# Shaping a minibinder against a ferric uptake regulation protein

The starting design was a 67-residue minibinder set against the ferric uptake regulation protein from Planctomycetota. All structures and effects on binding described here are a prediction model's estimates, not measurements.

Target sequence: MTKNDESLDPVKQAIREAGLRATPARMATLQLLRASNTPLTHAVVSDHLAVNGVDKATAFRNLNDMVEAGLVRRTEVGDHVWRFEATSADHDNTHPHFLCVDCGTVSCLDDVKLTAGSQRASEKIGEVTEILLRGHCNECR

Starting binder: RRRNLKKGEAIADIERDGDGWRIRIYTADAEDYAYDRKYKTKEAALEMAEGFAYNTGYKVEVNVYDN

In silico complex, binder last:
Amino acid sequence: MTKNDESLDPVKQAIREAGLRATPARMATLQLLRASNTPLTHAVVSDHLAVNGVDKATAFRNLNDMVEAGLVRRTEVGDHVWRFEATSADHDNTHPHFLCVDCGTVSCLDDVKLTAGSQRASEKIGEVTEILLRGHCNECR
Amino acid sequence: RRRNLKKGEAIADIERDGDGWRIRIYTADAEDYAYDRKYKTKEAALEMAEGFAYNTGYKVEVNVYDN
Repeated sequence: MTKNDESLDPVKQAIREAGLRATPARMATLQLLRASNTPLTHAVVSDHLAVNGVDKATAFRNLNDMVEAGLVRRTEVGDHVWRFEATSADHDNTHPHFLCVDCGTVSCLDDVKLTAGSQRASEKIGEVTEILLRGHCNECR
Repeated sequence: RRRNLKKGEAIADIERDGDGWRIRIYTADAEDYAYDRKYKTKEAALEMAEGFAYNTGYKVEVNVYDN
């Protein structure tokens, strides 16, 4: 089976449960993000959708609508390039990221957490919404 | 309202909306808005306009209506 109805049903259902119409563009976007091990840029997502005639502004709107609906998380690492990844009910959706300042690669750090002391210290300032580690990846050091 | 925009061009209008700030982004192809959202601060709305320009590659005219 080249296109399995079962593989489309979970993505379609997730989009509908989030309150959005399950358009082909939204399904393709969420499927792409779920298959990726790393956050993807708007450019990568837009290039994927362009084969179906979806323009860059529509891709931007779809991504940000899915962020608002909780299906996608947008990560900002200070280089003005937004990166997107699918959320998951089974995993911590607030996991930290590692940015290589040399090559720009962003990696997910699913098993990294602040210590209780560090969390209390940061909470004296305000609510922590994301954690970003900046450094030099093994390929660049 | 749409204007005479070419493909790849956009207008981002930022204006007060109650106790916050609303950004509306217009493109040639969008029926109403390519983007429409309220933010707590003018700076957050401006950051969204910059994010749109940088990530989509559109040439964006940003207007701020500080009433």

The binder's helix 1 laid M48, F52, Y54, N55 and T56 across a largely aromatic target surface formed by H42, A57, F60, H80, V81 and W82. Alongside it, strand 3 brought Y35 and R37 to the target helix carrying F60, N64, D65 and E68. Each step made one swap in the binder and was compared with the incumbent, the best design up to that point.

## Helix 1 and strand 3

The first step, T56N, replaced a threonine in helix 1 that rested against the target's H42 and F60. It scored far below the incumbent, and the binder could no longer be placed with confidence. Asparagine is similar in size but more polar, and it lacks the methyl group that probably suited those rings.

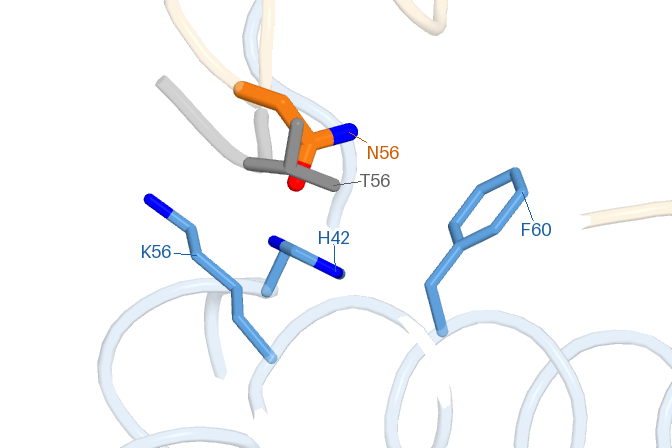
T56N beside the target's H42, K56 and F60, with the old side chain in gray, the new one in orange and target residues in blue. Each close-up shows one of several predicted models, with close polar atoms joined by dashes; some don't hold up in repeat predictions, and the text doesn't count them.

R37I removed an arginine on strand 3 that formed salt bridges with the target's D65 and E68. The ranking was essentially unchanged. Isoleucine gave up the charge pairing but still lay against E68. Exposed salt bridges compete with water, which may explain why these added so little.

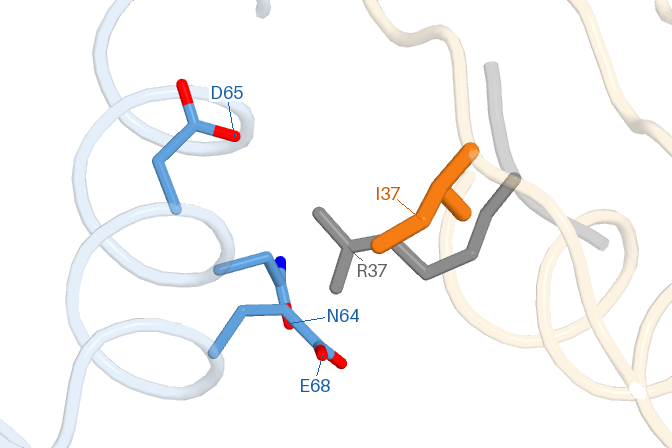
R37I with the target's N64, D65 and E68.

E47M changed a helix 1 glutamate that only grazed the target's W82. The swap was predicted to be harmless but brought no gain. Methionine also just brushed that ring, apparently too far out for its hydrophobicity to count.

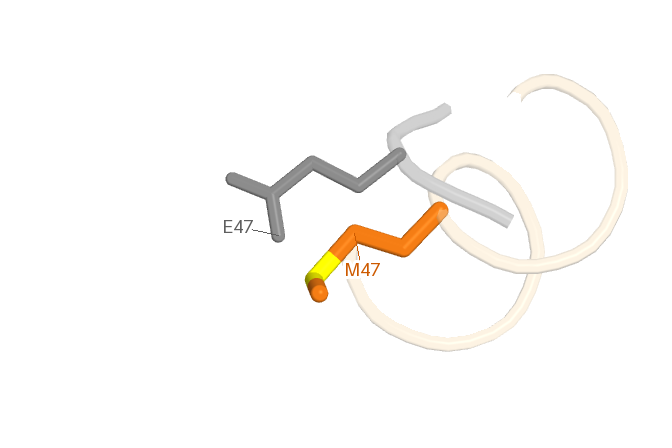
E47M, with no target residue close enough to draw.

R37F exchanged the arginine paired with the target's D65 and E68 for an aromatic ring. It came out level in the prediction. Like isoleucine, phenylalanine kept only the contact with E68, again suggesting that the charge was dispensable.

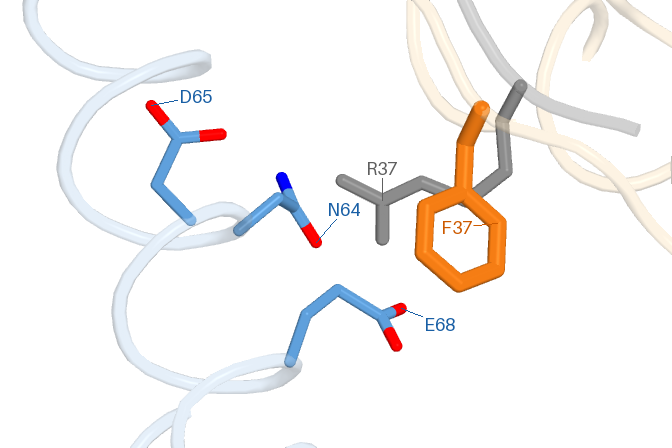
R37F with the target's N64, D65 and E68.

## Around the target's F60 and W82

M48I altered a helix 1 methionine that touched both F60 and W82 of the target. It ranked better and became the incumbent. Isoleucine retained F60 but lost W82, so added contact cannot explain the gain. A shorter, less flexible side chain may simply have fitted more neatly.

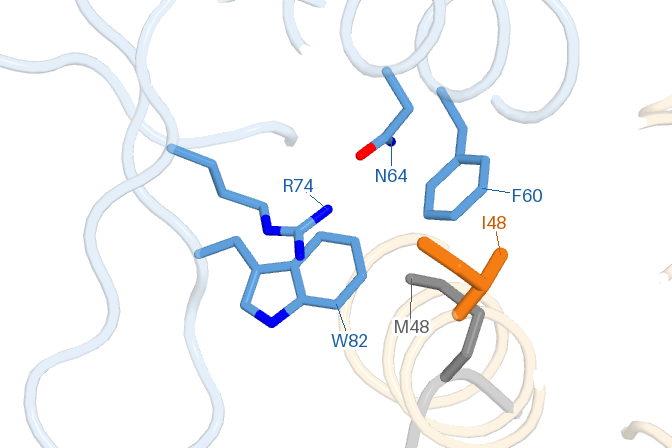
M48I with the target's F60, N64, R74 and W82.

Next came N55Q, also in helix 1. The asparagine lay against the target's H42 and W82, hydrogen-bonded to the backbone of H80 and W82, and used its own backbone to bond to H42. The swap was expected to enhance affinity greatly and was carried forward with M48I.

Glutamine preserved all those interactions and also reached the target's F60 and V81. Its extra methylene probably filled space while leaving the amide able to bond. Elsewhere, the backbone of binder A34 gained a hydrogen bond to target R61, and binder Y58 eased away from target A57.

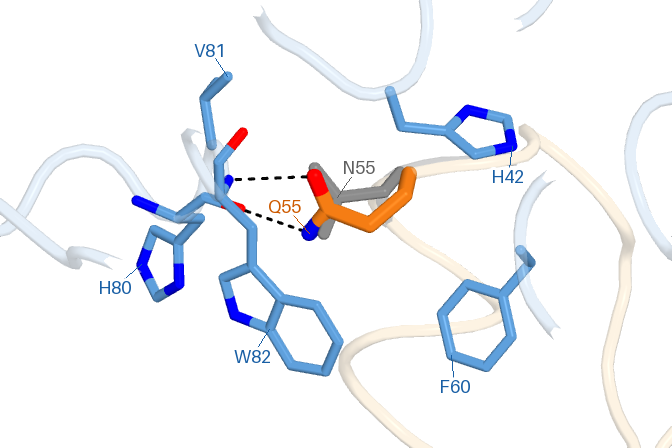
N55Q with the target's H42, F60, H80, V81 and W82.

Q55E turned that glutamine's amide, bonded to the target backbone at H80 and W82, into a carboxylate. It scored far below the incumbent, with no reliable placement of the binder. Glutamate has nearly the same shape but cannot donate a hydrogen bond to a backbone carbonyl, and its charge would probably be costly to bury.

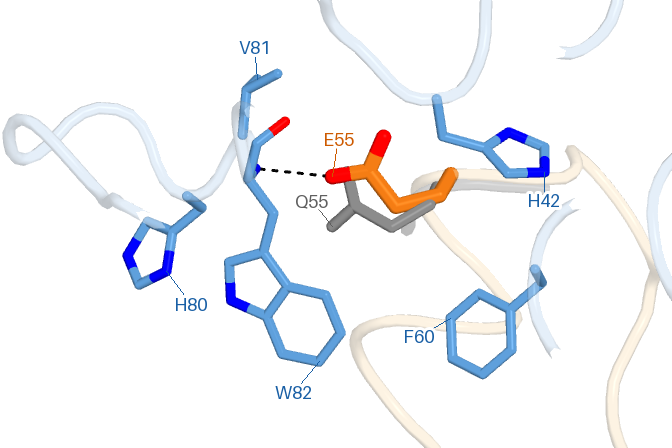
Q55E with the target's H42, F60, H80, V81 and W82.

## The rim of the interface

K38R changed a strand 3 lysine with no consistent target contact. The prediction was indifferent. Arginine found no partner either, as might be expected of a conservative swap away from the contact surface.

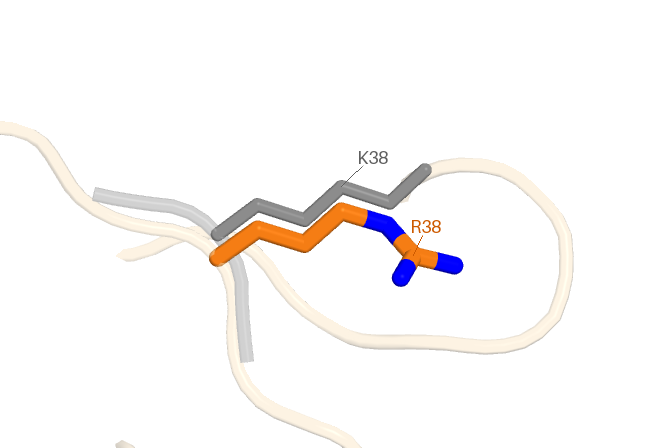
K38R, with no target residue near enough to show.

Y58L replaced a loop tyrosine that lightly touched the target's K56 and A57. This design came out behind in the prediction. Leucine made no lasting contact, but so faint a loss hardly explains the result. The ring may also have supported the binder's own structure after helix 1.

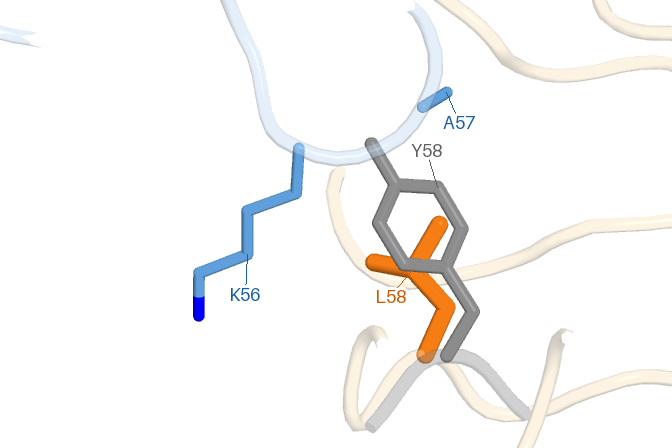
Y58L with the target's K56 and A57.

A34S added a hydroxyl to the strand 3 alanine whose backbone bonded to the target's R61. It ranked about the same. Serine only skimmed target A57 and R61, and the hydrogen bond disappeared, suggesting that the interface did not depend on it.

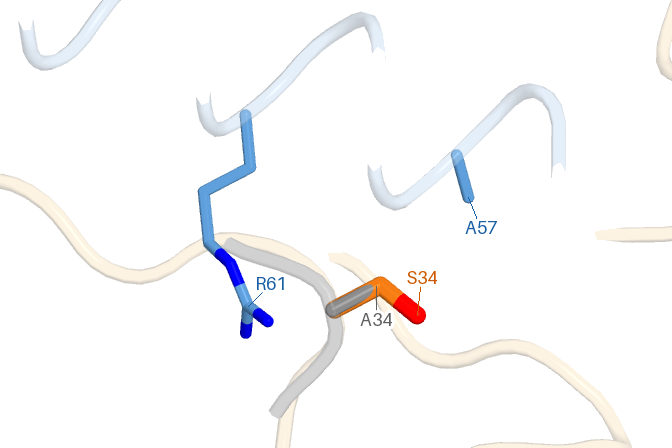
A34S with the target's A57 and R61.

K59E reversed the charge of a strand 4 lysine that had no regular partner on the target. It scored on a par with the incumbent. Glutamate also stayed clear of the target, presumably leaving either charge to the solvent.

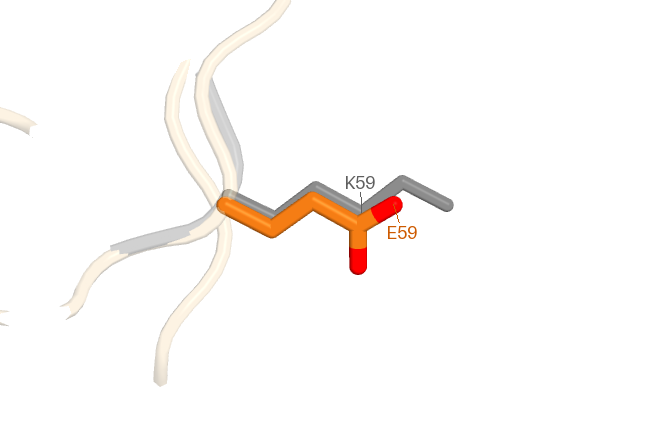
K59E, with no target residue within drawing range.

E47I revisited the helix 1 glutamate, which in the incumbent sat near the like-charged E76 of the target. The swap was predicted to be neutral. Isoleucine removed that pairing and grazed target R74 and W82. Any repulsion had probably been weak, and, as with methionine, a hydrophobic group gained little here.

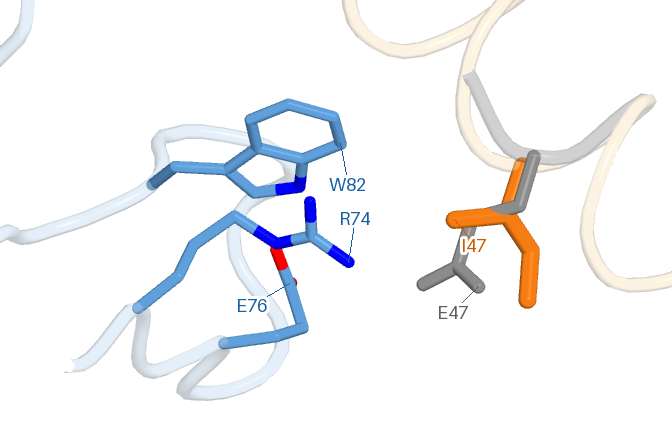
E47I with the target's R74, E76 and W82.

## Facing the target's helix from D55 to E68

Y35K replaced the strand 3 tyrosine that lay across the target's F60, R61 and N64. It was predicted to be very harmful. Lysine held no stable contact, binder A34 lost its bond to R61, and binder Y58 settled against target A57. Since A34S had shed the same bond harmlessly, the missing ring was the likelier cause, perhaps compounded by a positive charge near R61.

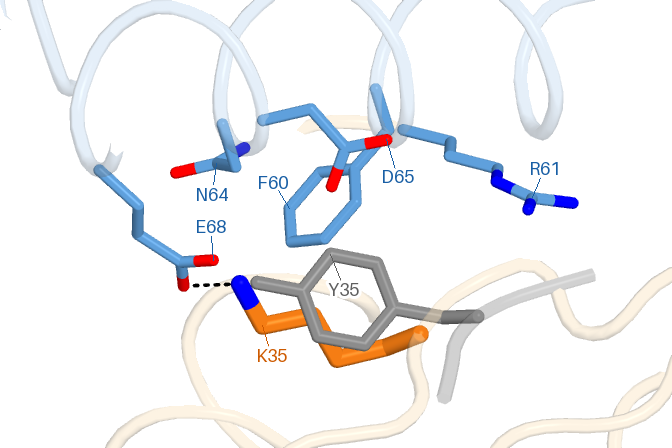
Y35K with the target's F60, R61, N64, D65 and E68.

Q55I put a purely hydrophobic residue in place of the glutamine that nestled among the target's H42, F60, V81 and W82 and bonded to its backbone. It ranked far worse, and no trustworthy binding arrangement emerged. Isoleucine branches close to the main chain and has no side-chain hydrogen-bonding group. Taken with asparagine and glutamate, this suggested that the site needed both a neutral amide and sufficient reach.

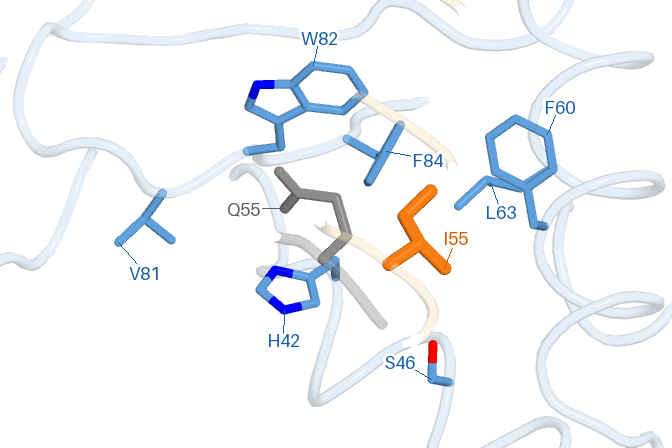
Q55I with the target's H42, S46, F60, L63, V81, W82 and F84.

T27F enlarged a loop threonine that made only glancing contact with the target's A57. It fell far behind in the prediction, leaving the binder's position uncertain. The old contact does not account for this. A bulky ring may have crowded the target helix or disturbed the binder's own fold.

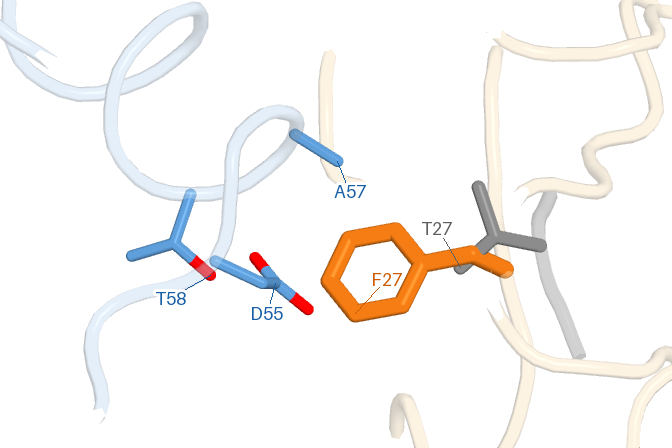
T27F with the target's D55, A57 and T58.

D29I removed a loop aspartate that sat close to another negative charge, the target's D55. The ranking hardly moved. Isoleucine merely brushed D55, so any repulsion relieved at this edge was probably small.

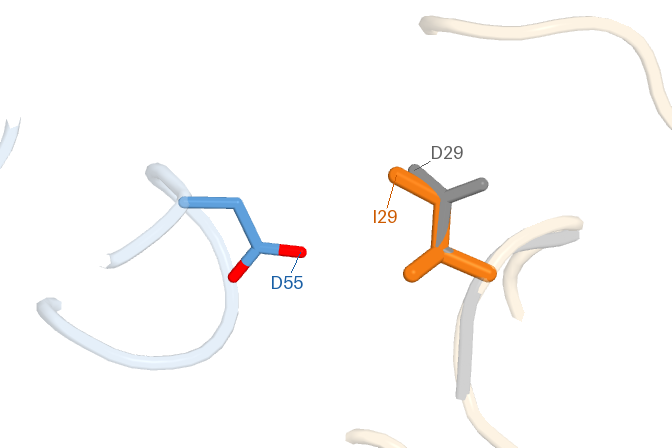
D29I with the target's D55.

Y33W enlarged a loop tyrosine that, in the incumbent, only just reached the target's R61. It scored about even. Tryptophan remained just as marginal, although binder Y58 came to rest against target K56. The larger ring apparently found no additional surface to cover.

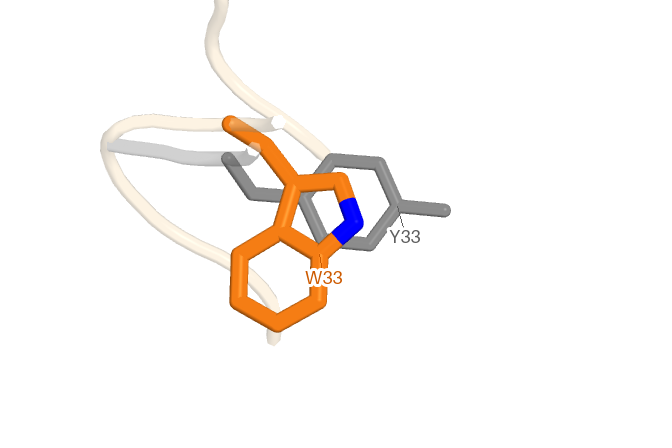
Y33W, with no target residue close enough to be drawn.

## The resulting design

The best design was M48I+N55Q. It ranked far better than the start, and its interface was predicted with confidence.

Final binder: RRRNLKKGEAIADIERDGDGWRIRIYTADAEDYAYDRKYKTKEAALEIAEGFAYQTGYKVEVNVYDN

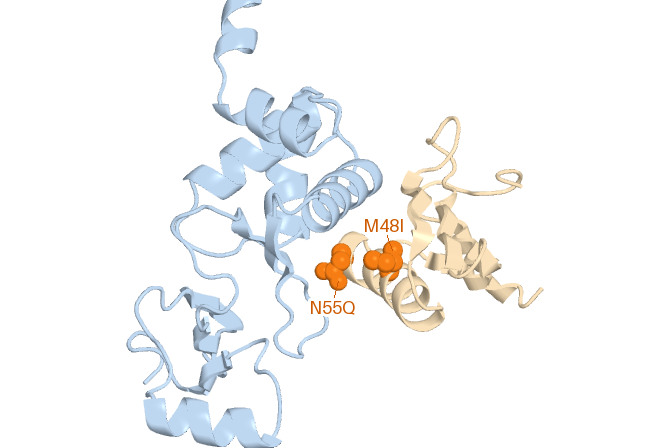
The whole final complex, with the target in pale blue, the binder in pale orange and the side chains that differ from the start as orange spheres.

## What the target asks of a binder

The predictions favored a tight fit around the target's F60. At binder position 55 they preferred glutamine, long enough to lie among H42, F60, V81 and W82 while bonding to the target backbone. Position 56 favored threonine over asparagine against H42 and F60, position 48 favored isoleucine over methionine, and position 35 favored tyrosine over lysine across F60, R61 and N64. Binder F52 and Y54 added aromatic contacts with F60 and H80 respectively, though neither was varied.

The changes to avoid, by the same predictions, were a carboxylate or a branched hydrophobe at binder position 55, a more polar residue at 56, loss of the ring at 35 or 58, and added bulk at 27. Positions 29, 33, 34, 37, 38, 47 and 59 tolerated the swaps tried without benefit. Adjusting charge at the rim did little for predicted binding, while small changes of shape and hydrogen bonding at the center mattered a great deal.